Designing a minibinder against Immunity protein 53

The surface at issue lay on Immunity protein 53, from a polymorphic toxin system of Actinomycetes. It was built mostly from loops, with some strand and helix, and it mixed acidic side chains with aromatic and aliphatic ones.

The target sequence was: MHRLKLRPEIQMYPTWIYKDGIYDNVSPESVGVSDALAEALIKWSDRWDATYDLDNDPGNPQFSSPTAERLFWEDGQRLADRLRAELNGDWTVEFTPDQ

The starting minibinder, 69 residues long, was: QSYDEYVAAGDKDALKNAVKSLLDKIIKDKSEDSPVYIFFTGMYKEMAKLIEEGRNVKRAFELFQRLAQ

This is the structural model for those sequences.
Amino acid sequence: MHRLKLRPEIQMYPTWIYKDGIYDNVSPESVGVSDALAEALIKWSDRWDATYDLDNDPGNPQFSSPTAERLFWEDGQRLADRLRAELNGDWTVEFTPDQ
Amino acid sequence: QSYDEYVAAGDKDALKNAVKSLLDKIIKDKSEDSPVYIFFTGMYKEMAKLIEEGRNVKRAFELFQRLAQ
Repeated sequence: MHRLKLRPEIQMYPTWIYKDGIYDNVSPESVGVSDALAEALIKWSDRWDATYDLDNDPGNPQFSSPTAERLFWEDGQRLADRLRAELNGDWTVEFTPDQ
Repeated sequence: QSYDEYVAAGDKDALKNAVKSLLDKIIKDKSEDSPVYIFFTGMYKEMAKLIEEGRNVKRAFELFQRLAQ
């Protein structure tokens, strides 16, 4: 049983694989999902990175609105479901939006 | 030198030193109390810890490379 965590982090891949007692940050392609899903995961990760103002206030990430934030996490849930579908029962996919 | 080349060489100290050199360029003209100085110094410290633990920091390293140019 393989374990995957979907979690956004500034300038990291959103996909983490449990290995040797820790979660390793790995590219979505290396997990073995379709190109379409890998691209969607990267685009979702880019939306998280876009909440950072790296030039002025990088420690205070902000979505443009409460609606944008809600849609981001709803999209994350849909991506987790697509991961479960593509990786089937050989994988456990964890997604806990805990902002 | 690329992140993958540092990892292949297996020298964790060399990789941490490379990140530190990039940090120094990013914060060169920033005061210690500026948000940029504080954030990237903190990010460097976390990266150094992860590098020592053998964890992947590739995208963060590439960000530092872009910002240091």

Every structure and every change in binding that follows was predicted by computation, and none was observed in an experiment. Each design was made from the best one so far, which I will call the parent, and mutations were always in the binder.

We begin with R59H, in helix 4. The starting binder could not be placed on the target with confidence, so its arginine had no contacts to speak of. The variant's predicted binding underperformed the parent's. It had no dependable placement either, which left no structural explanation, and the arginine stayed.

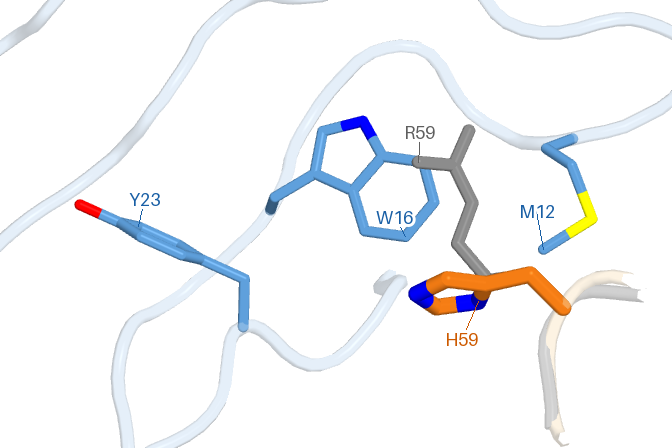
R59H is shown with the old binder laid onto the new pose, the old side chain in gray, the new one in orange, and target residues M12, W16 and Y23 in blue. These views use one predicted model apiece and draw its polar contacts as dashes; only those that persist from model to model count as bonds in the text.

The next design paired G42K in helix 3 with N56H in the loop that followed. Neither old residue had an assignable partner. The prediction was a large improvement on the parent. The binder now took up a defined position, with H56 resting against the target's D24 and hydrogen bonding to it through both backbone and side chain. The binder's K42 found no lasting partner, which suggested that the histidine mattered more, although this design alone could not separate them. Both mutations were carried forward.

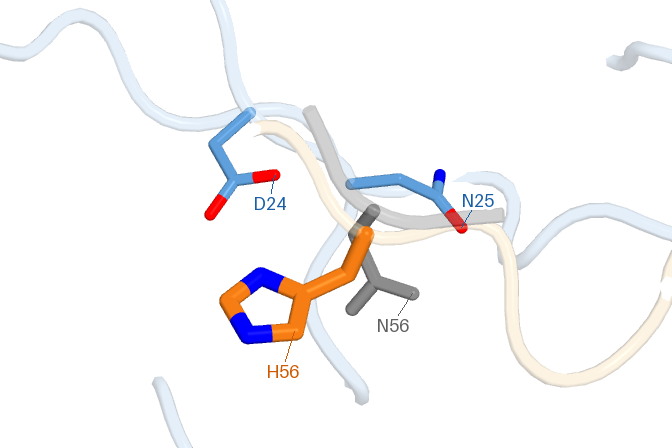
N56H is shown with target residues D24 and N25.

Then came D33G, at a loop aspartate that made no persistent contact with the target. In the model, it seemed to hurt binding. The glycine made no such contact either, so the interface offered no explanation. Glycine may have loosened the loop, and the parent was kept.

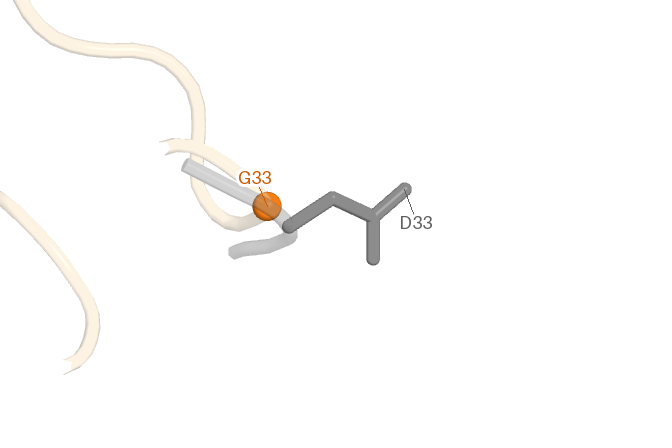
D33G is shown, with no target residue near enough to draw.

H56N put asparagine back in place of the histidine that held the target's D24. For the complex, this was a large loss of predicted affinity, and the binder no longer settled reliably on the target. Because the binder's K42 was still present, the lysine was evidently not enough by itself. Asparagine can also form hydrogen bonds, so the histidine ring probably offered a reach and a packing surface that the smaller amide lacked. The histidine stayed.

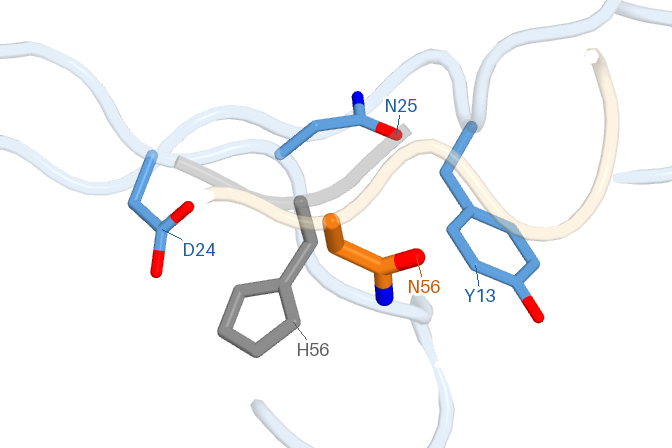
H56N is shown with target residues Y13, D24 and N25.

I27V shortened a helix 2 side chain that had no stable contact with the target. The variant fell short of the parent in computed binding and was dropped. Valine likewise stayed out of the interface, so any cost may have come from poorer packing within the binder.

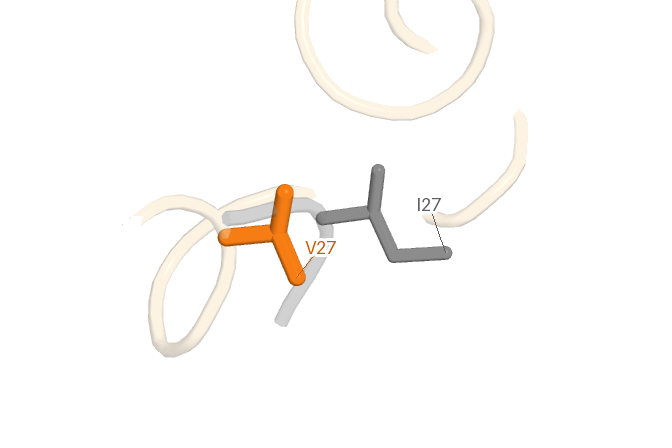
I27V is shown, with no target residue within drawing distance.

Also in helix 2, L15F replaced a leucine that had no regular partner on the target. The modelled result was a regression from the parent. Phenylalanine gained no partner, and the contacts left the loss unexplained. Perhaps the larger ring fitted poorly among the binder's helices. Leucine was retained.

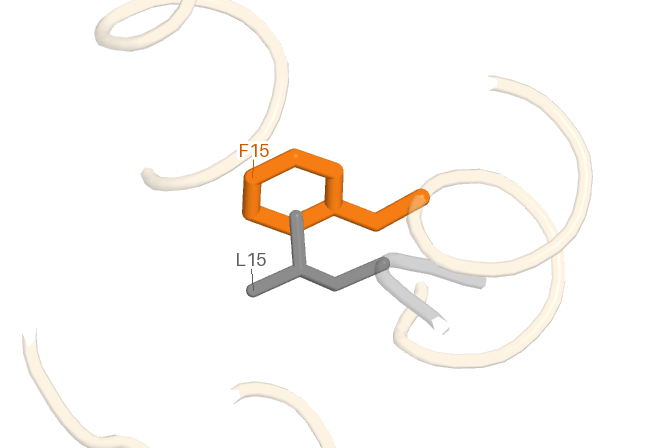
L15F is shown, with no target residue close enough to include.

Another design combined H56N with R59E. In the parent, H56 held the target's D24, while R59 lay along the target's Q11, M12 and Y13, hydrogen bonded to its M12 backbone and S45, and formed salt bridges with its D46 and D49. The pair seemed to hurt predicted binding badly, and no trustworthy pose remained. Glutamate would be expected to repel those aspartates, but H56N had already cost the pose on its own, so the share due to the charge reversal was unknown. Neither mutation was kept.

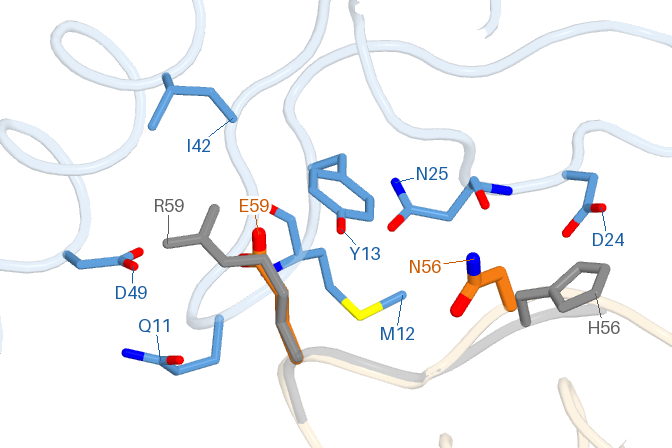
R59E and H56N are shown with the variant laid onto the parent's pose, alongside target residues Q11, M12, Y13, D24, N25, I42 and D49.

R59F changed only the arginine that reached the target's S45, D46 and D49. It was predicted to reduce affinity sharply. The binder again lacked a reliable placement, even with its H56 intact. Phenylalanine has bulk but no charge or hydrogen bond donors, so the likely lesson was that this acidic patch called for arginine's polar tip. The parent stood.

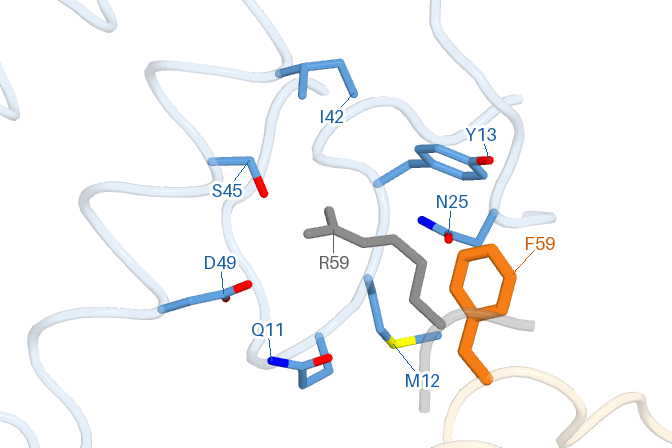
R59F is shown with target residues Q11, M12, Y13, N25, I42, S45 and D49.

Next door in helix 4, A60M replaced an alanine whose backbone hydrogen bonded to the backbone of the target's Q11. Its modelled binding underperformed the parent's. Methionine leaned on the target's M12, but the bond to Q11 disappeared, as did the backbone bond from the binder's H56 to the target's D24. The added nonpolar contact apparently did not repay those losses, and the mutation was set aside.

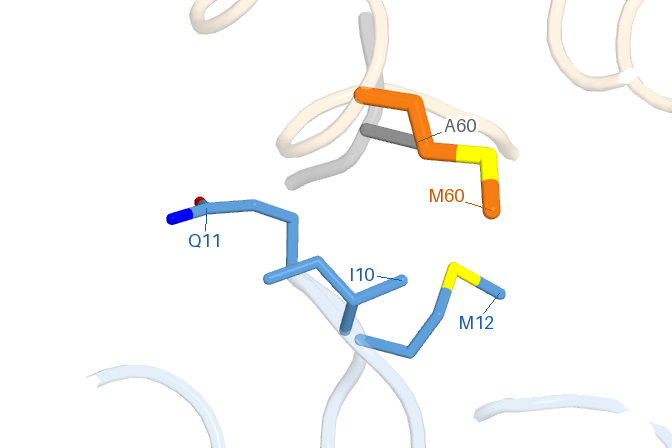
A60M is shown with target residues I10, Q11 and M12.

E53Q removed the charge from a helix 3 glutamate that only grazed the target's I22. The calculation gave an improvement on the parent. Glutamine sat more fully against that isoleucine. A neutral amide was probably easier than a carboxylate to place beside a hydrophobic side chain, especially on an acidic surface. This design became the parent.

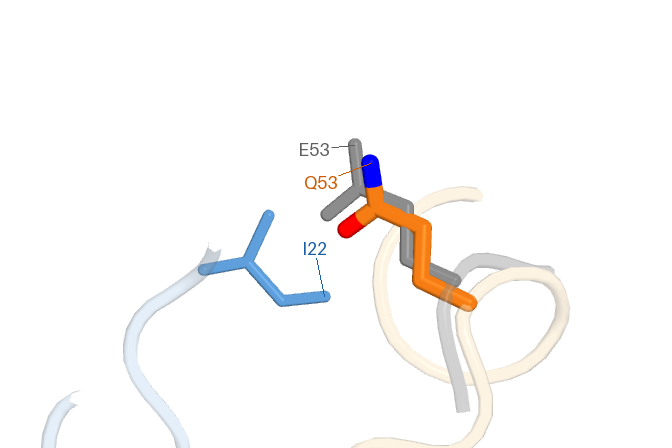
E53Q is shown with target residue I22.

A60R returned to the alanine whose only link was its backbone bond to the target's Q11. It seemed to help predicted binding greatly. Arginine kept that bond, lay against the target's Q11 and M12, hydrogen bonded to its I10 backbone and formed a salt bridge with its E9. Elsewhere, the binder's M43 came to rest on the target's I10. Arginine plausibly supplied the long stem that methionine had offered, along with a charged end suited to this loop. It was carried forward.

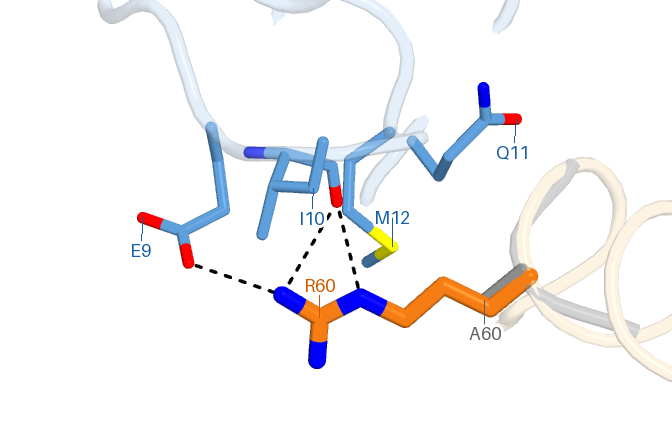
A60R is shown with target residues E9, I10, Q11 and M12.

In helix 3, F39H altered a phenylalanine nestled among the target's I10, Y52, L54 and P58. In the computed complex, this was a strongly affinity-reducing change. Histidine touched the target's P58 and G59 and hydrogen bonded to the P58 backbone, but left the rest of the cluster. The binder's F40 also met that proline, while its R59 lost its packing against the target's Q11. A smaller, polar ring appeared to be a poor match for this hydrophobic patch, and phenylalanine stayed.

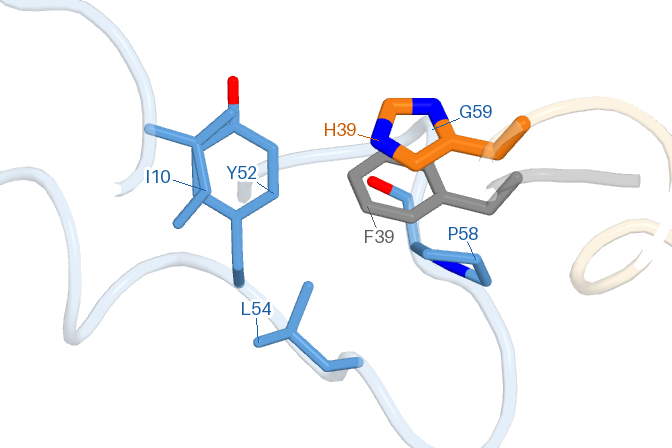
F39H is shown with target residues I10, Y52, L54, P58 and G59.

P35R, earlier in the same helix, replaced a proline that brushed the target's N56, D57 and P58. The variant's predicted binding paralleled the parent's. Arginine packed against the target's D57 and formed a salt bridge with it, but the binder's F39 lost touch with the target's I10. The gain and loss may have cancelled, or the salt bridge may have been worth little in water. The parent was unchanged.

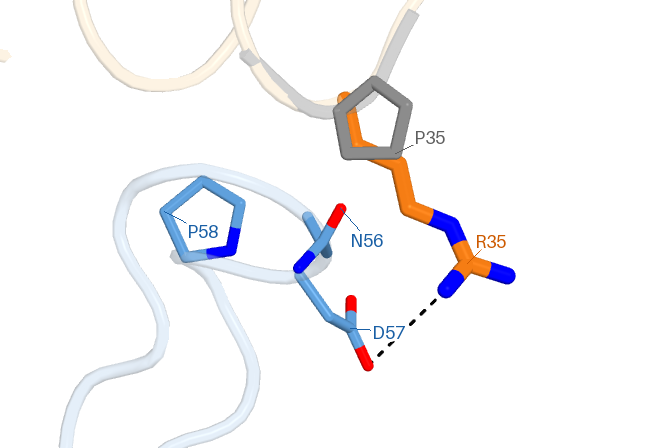
P35R is shown with target residues N56, D57 and P58.

R60Y exchanged the arginine that engaged the target loop from E9 to M12. The prediction was a steep regression from the parent. Tyrosine hydrogen bonded to the target's E9 and touched its M12, but the salt bridge and the bonds to the loop's backbone were gone. The binder's F39 and M43 both left the target's I10, and F39 also left its L54, although the binder's F40 gained contact with the target's P58. The rigid, neutral ring seemed to have shifted helix 3 as well, and it was not kept.

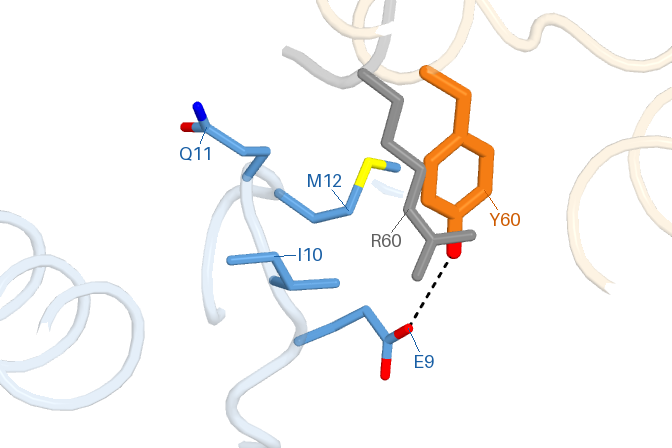
R60Y is shown with target residues E9, I10, Q11 and M12.

K58L and R60H came together in helix 4, where the lysine skimmed the target's Y13 and the arginine gripped its loop from E9 to M12. In the model, they seemed to hurt binding severely. Leucine still only skimmed that tyrosine. Histidine kept the bond to the target's I10 backbone and the packing against its Q11 and M12, but lost the salt bridge and the backbone bond to Q11. The binder's F39 and M43 lost the target's I10, and its R59 lost the bond to the target's S45. This pointed toward the missing arginine, though the mutations were not tested apart. Both were dropped.

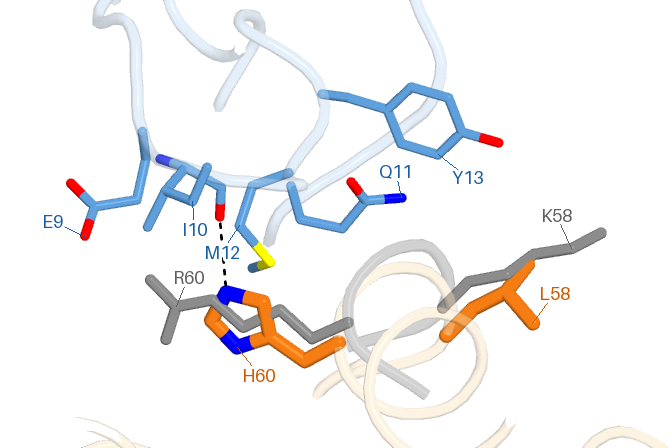
R60H and K58L are shown with target residues E9, I10, Q11, M12 and Y13.

R59P put proline in place of the arginine that spanned the target's Q11 to Y13 loop and its acidic helix. It was computed to reduce affinity. Proline still lay against the target's M12 and Y13, but made none of the hydrogen bonds or salt bridges, which probably explained the loss. A pose survived here, unlike with R59F, perhaps because this parent had R60 as another anchor. The arginine was retained.

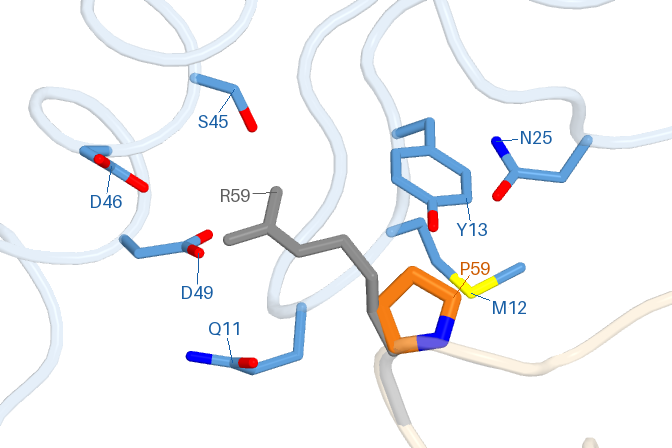
R59P is shown with target residues Q11, M12, Y13, N25, S45, D46 and D49.

P35H and H56T changed the proline that lightly met the target's N56, D57 and P58, and the histidine bonded to its D24. Predicted binding fell far below the parent's. The binder's H35 made the same faint contacts as proline, while its T56 let go of the aspartate and only grazed the target's M12 and N25. The binder's R55 picked up a salt bridge with the target's D24, and its F39 lost the target's I10. Losing the loop histidine was the likelier cause, given H56N, but a cost from P35H could not be excluded. Neither was adopted.

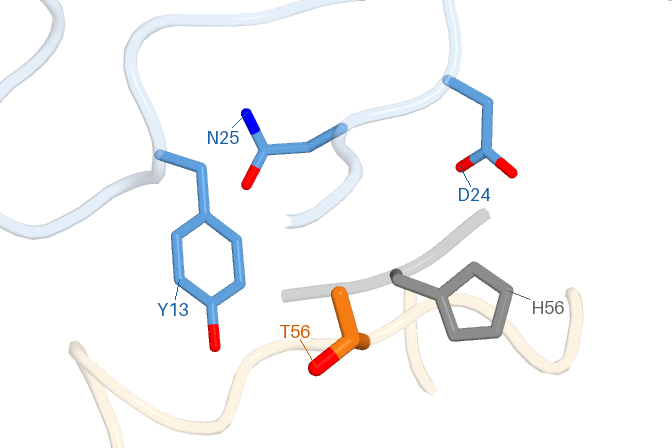
H56T is shown with target residues Y13, D24 and N25.

The best design overall therefore carried G42K, E53Q, N56H and A60R. It had a confidently modelled interface and was predicted to bind far better than the start.

Its sequence was: QSYDEYVAAGDKDALKNAVKSLLDKIIKDKSEDSPVYIFFTKMYKEMAKLIEQGRHVKRRFELFQRLAQ

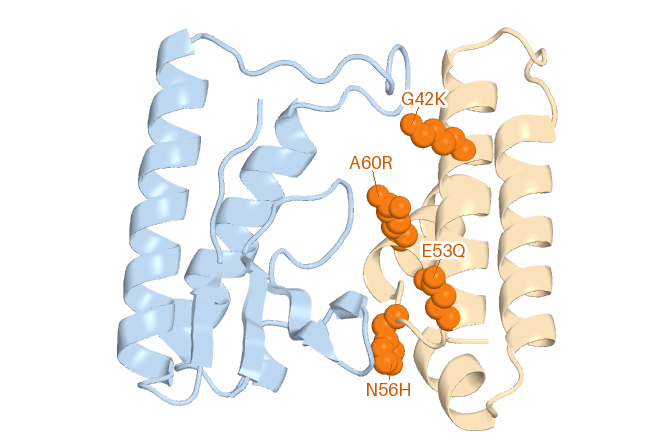
The whole final complex is shown with the target in pale blue, the binder in pale orange, and the side chains that differ from the start as orange spheres.

So what did this target want from a binder? The predictions favored arginines at binder positions 59 and 60, the first reaching the target's S45, D46 and D49, the second its E9, and both lying along its loop around Q11 and M12. They favored histidine at binder position 56 against the target's D24, and neutral glutamine over glutamate at 53 beside its I22. The binder's R55, never mutated, lay against those same target residues and bonded to the target's K19 backbone.

They also favored phenylalanine at binder position 39, against the target's I10, Y52, L54 and P58. The binder's V36, F40, M43 and L63 covered parts of that patch too, although their contributions were not tested.

The predictions argued against replacing either anchoring arginine or the loop histidine, putting a polar ring in the hydrophobic patch, or gaining a new contact at the expense of established ones. Even away from the interface, D33G, I27V and L15F all lowered predicted binding, so positions without a target partner were not necessarily free to change.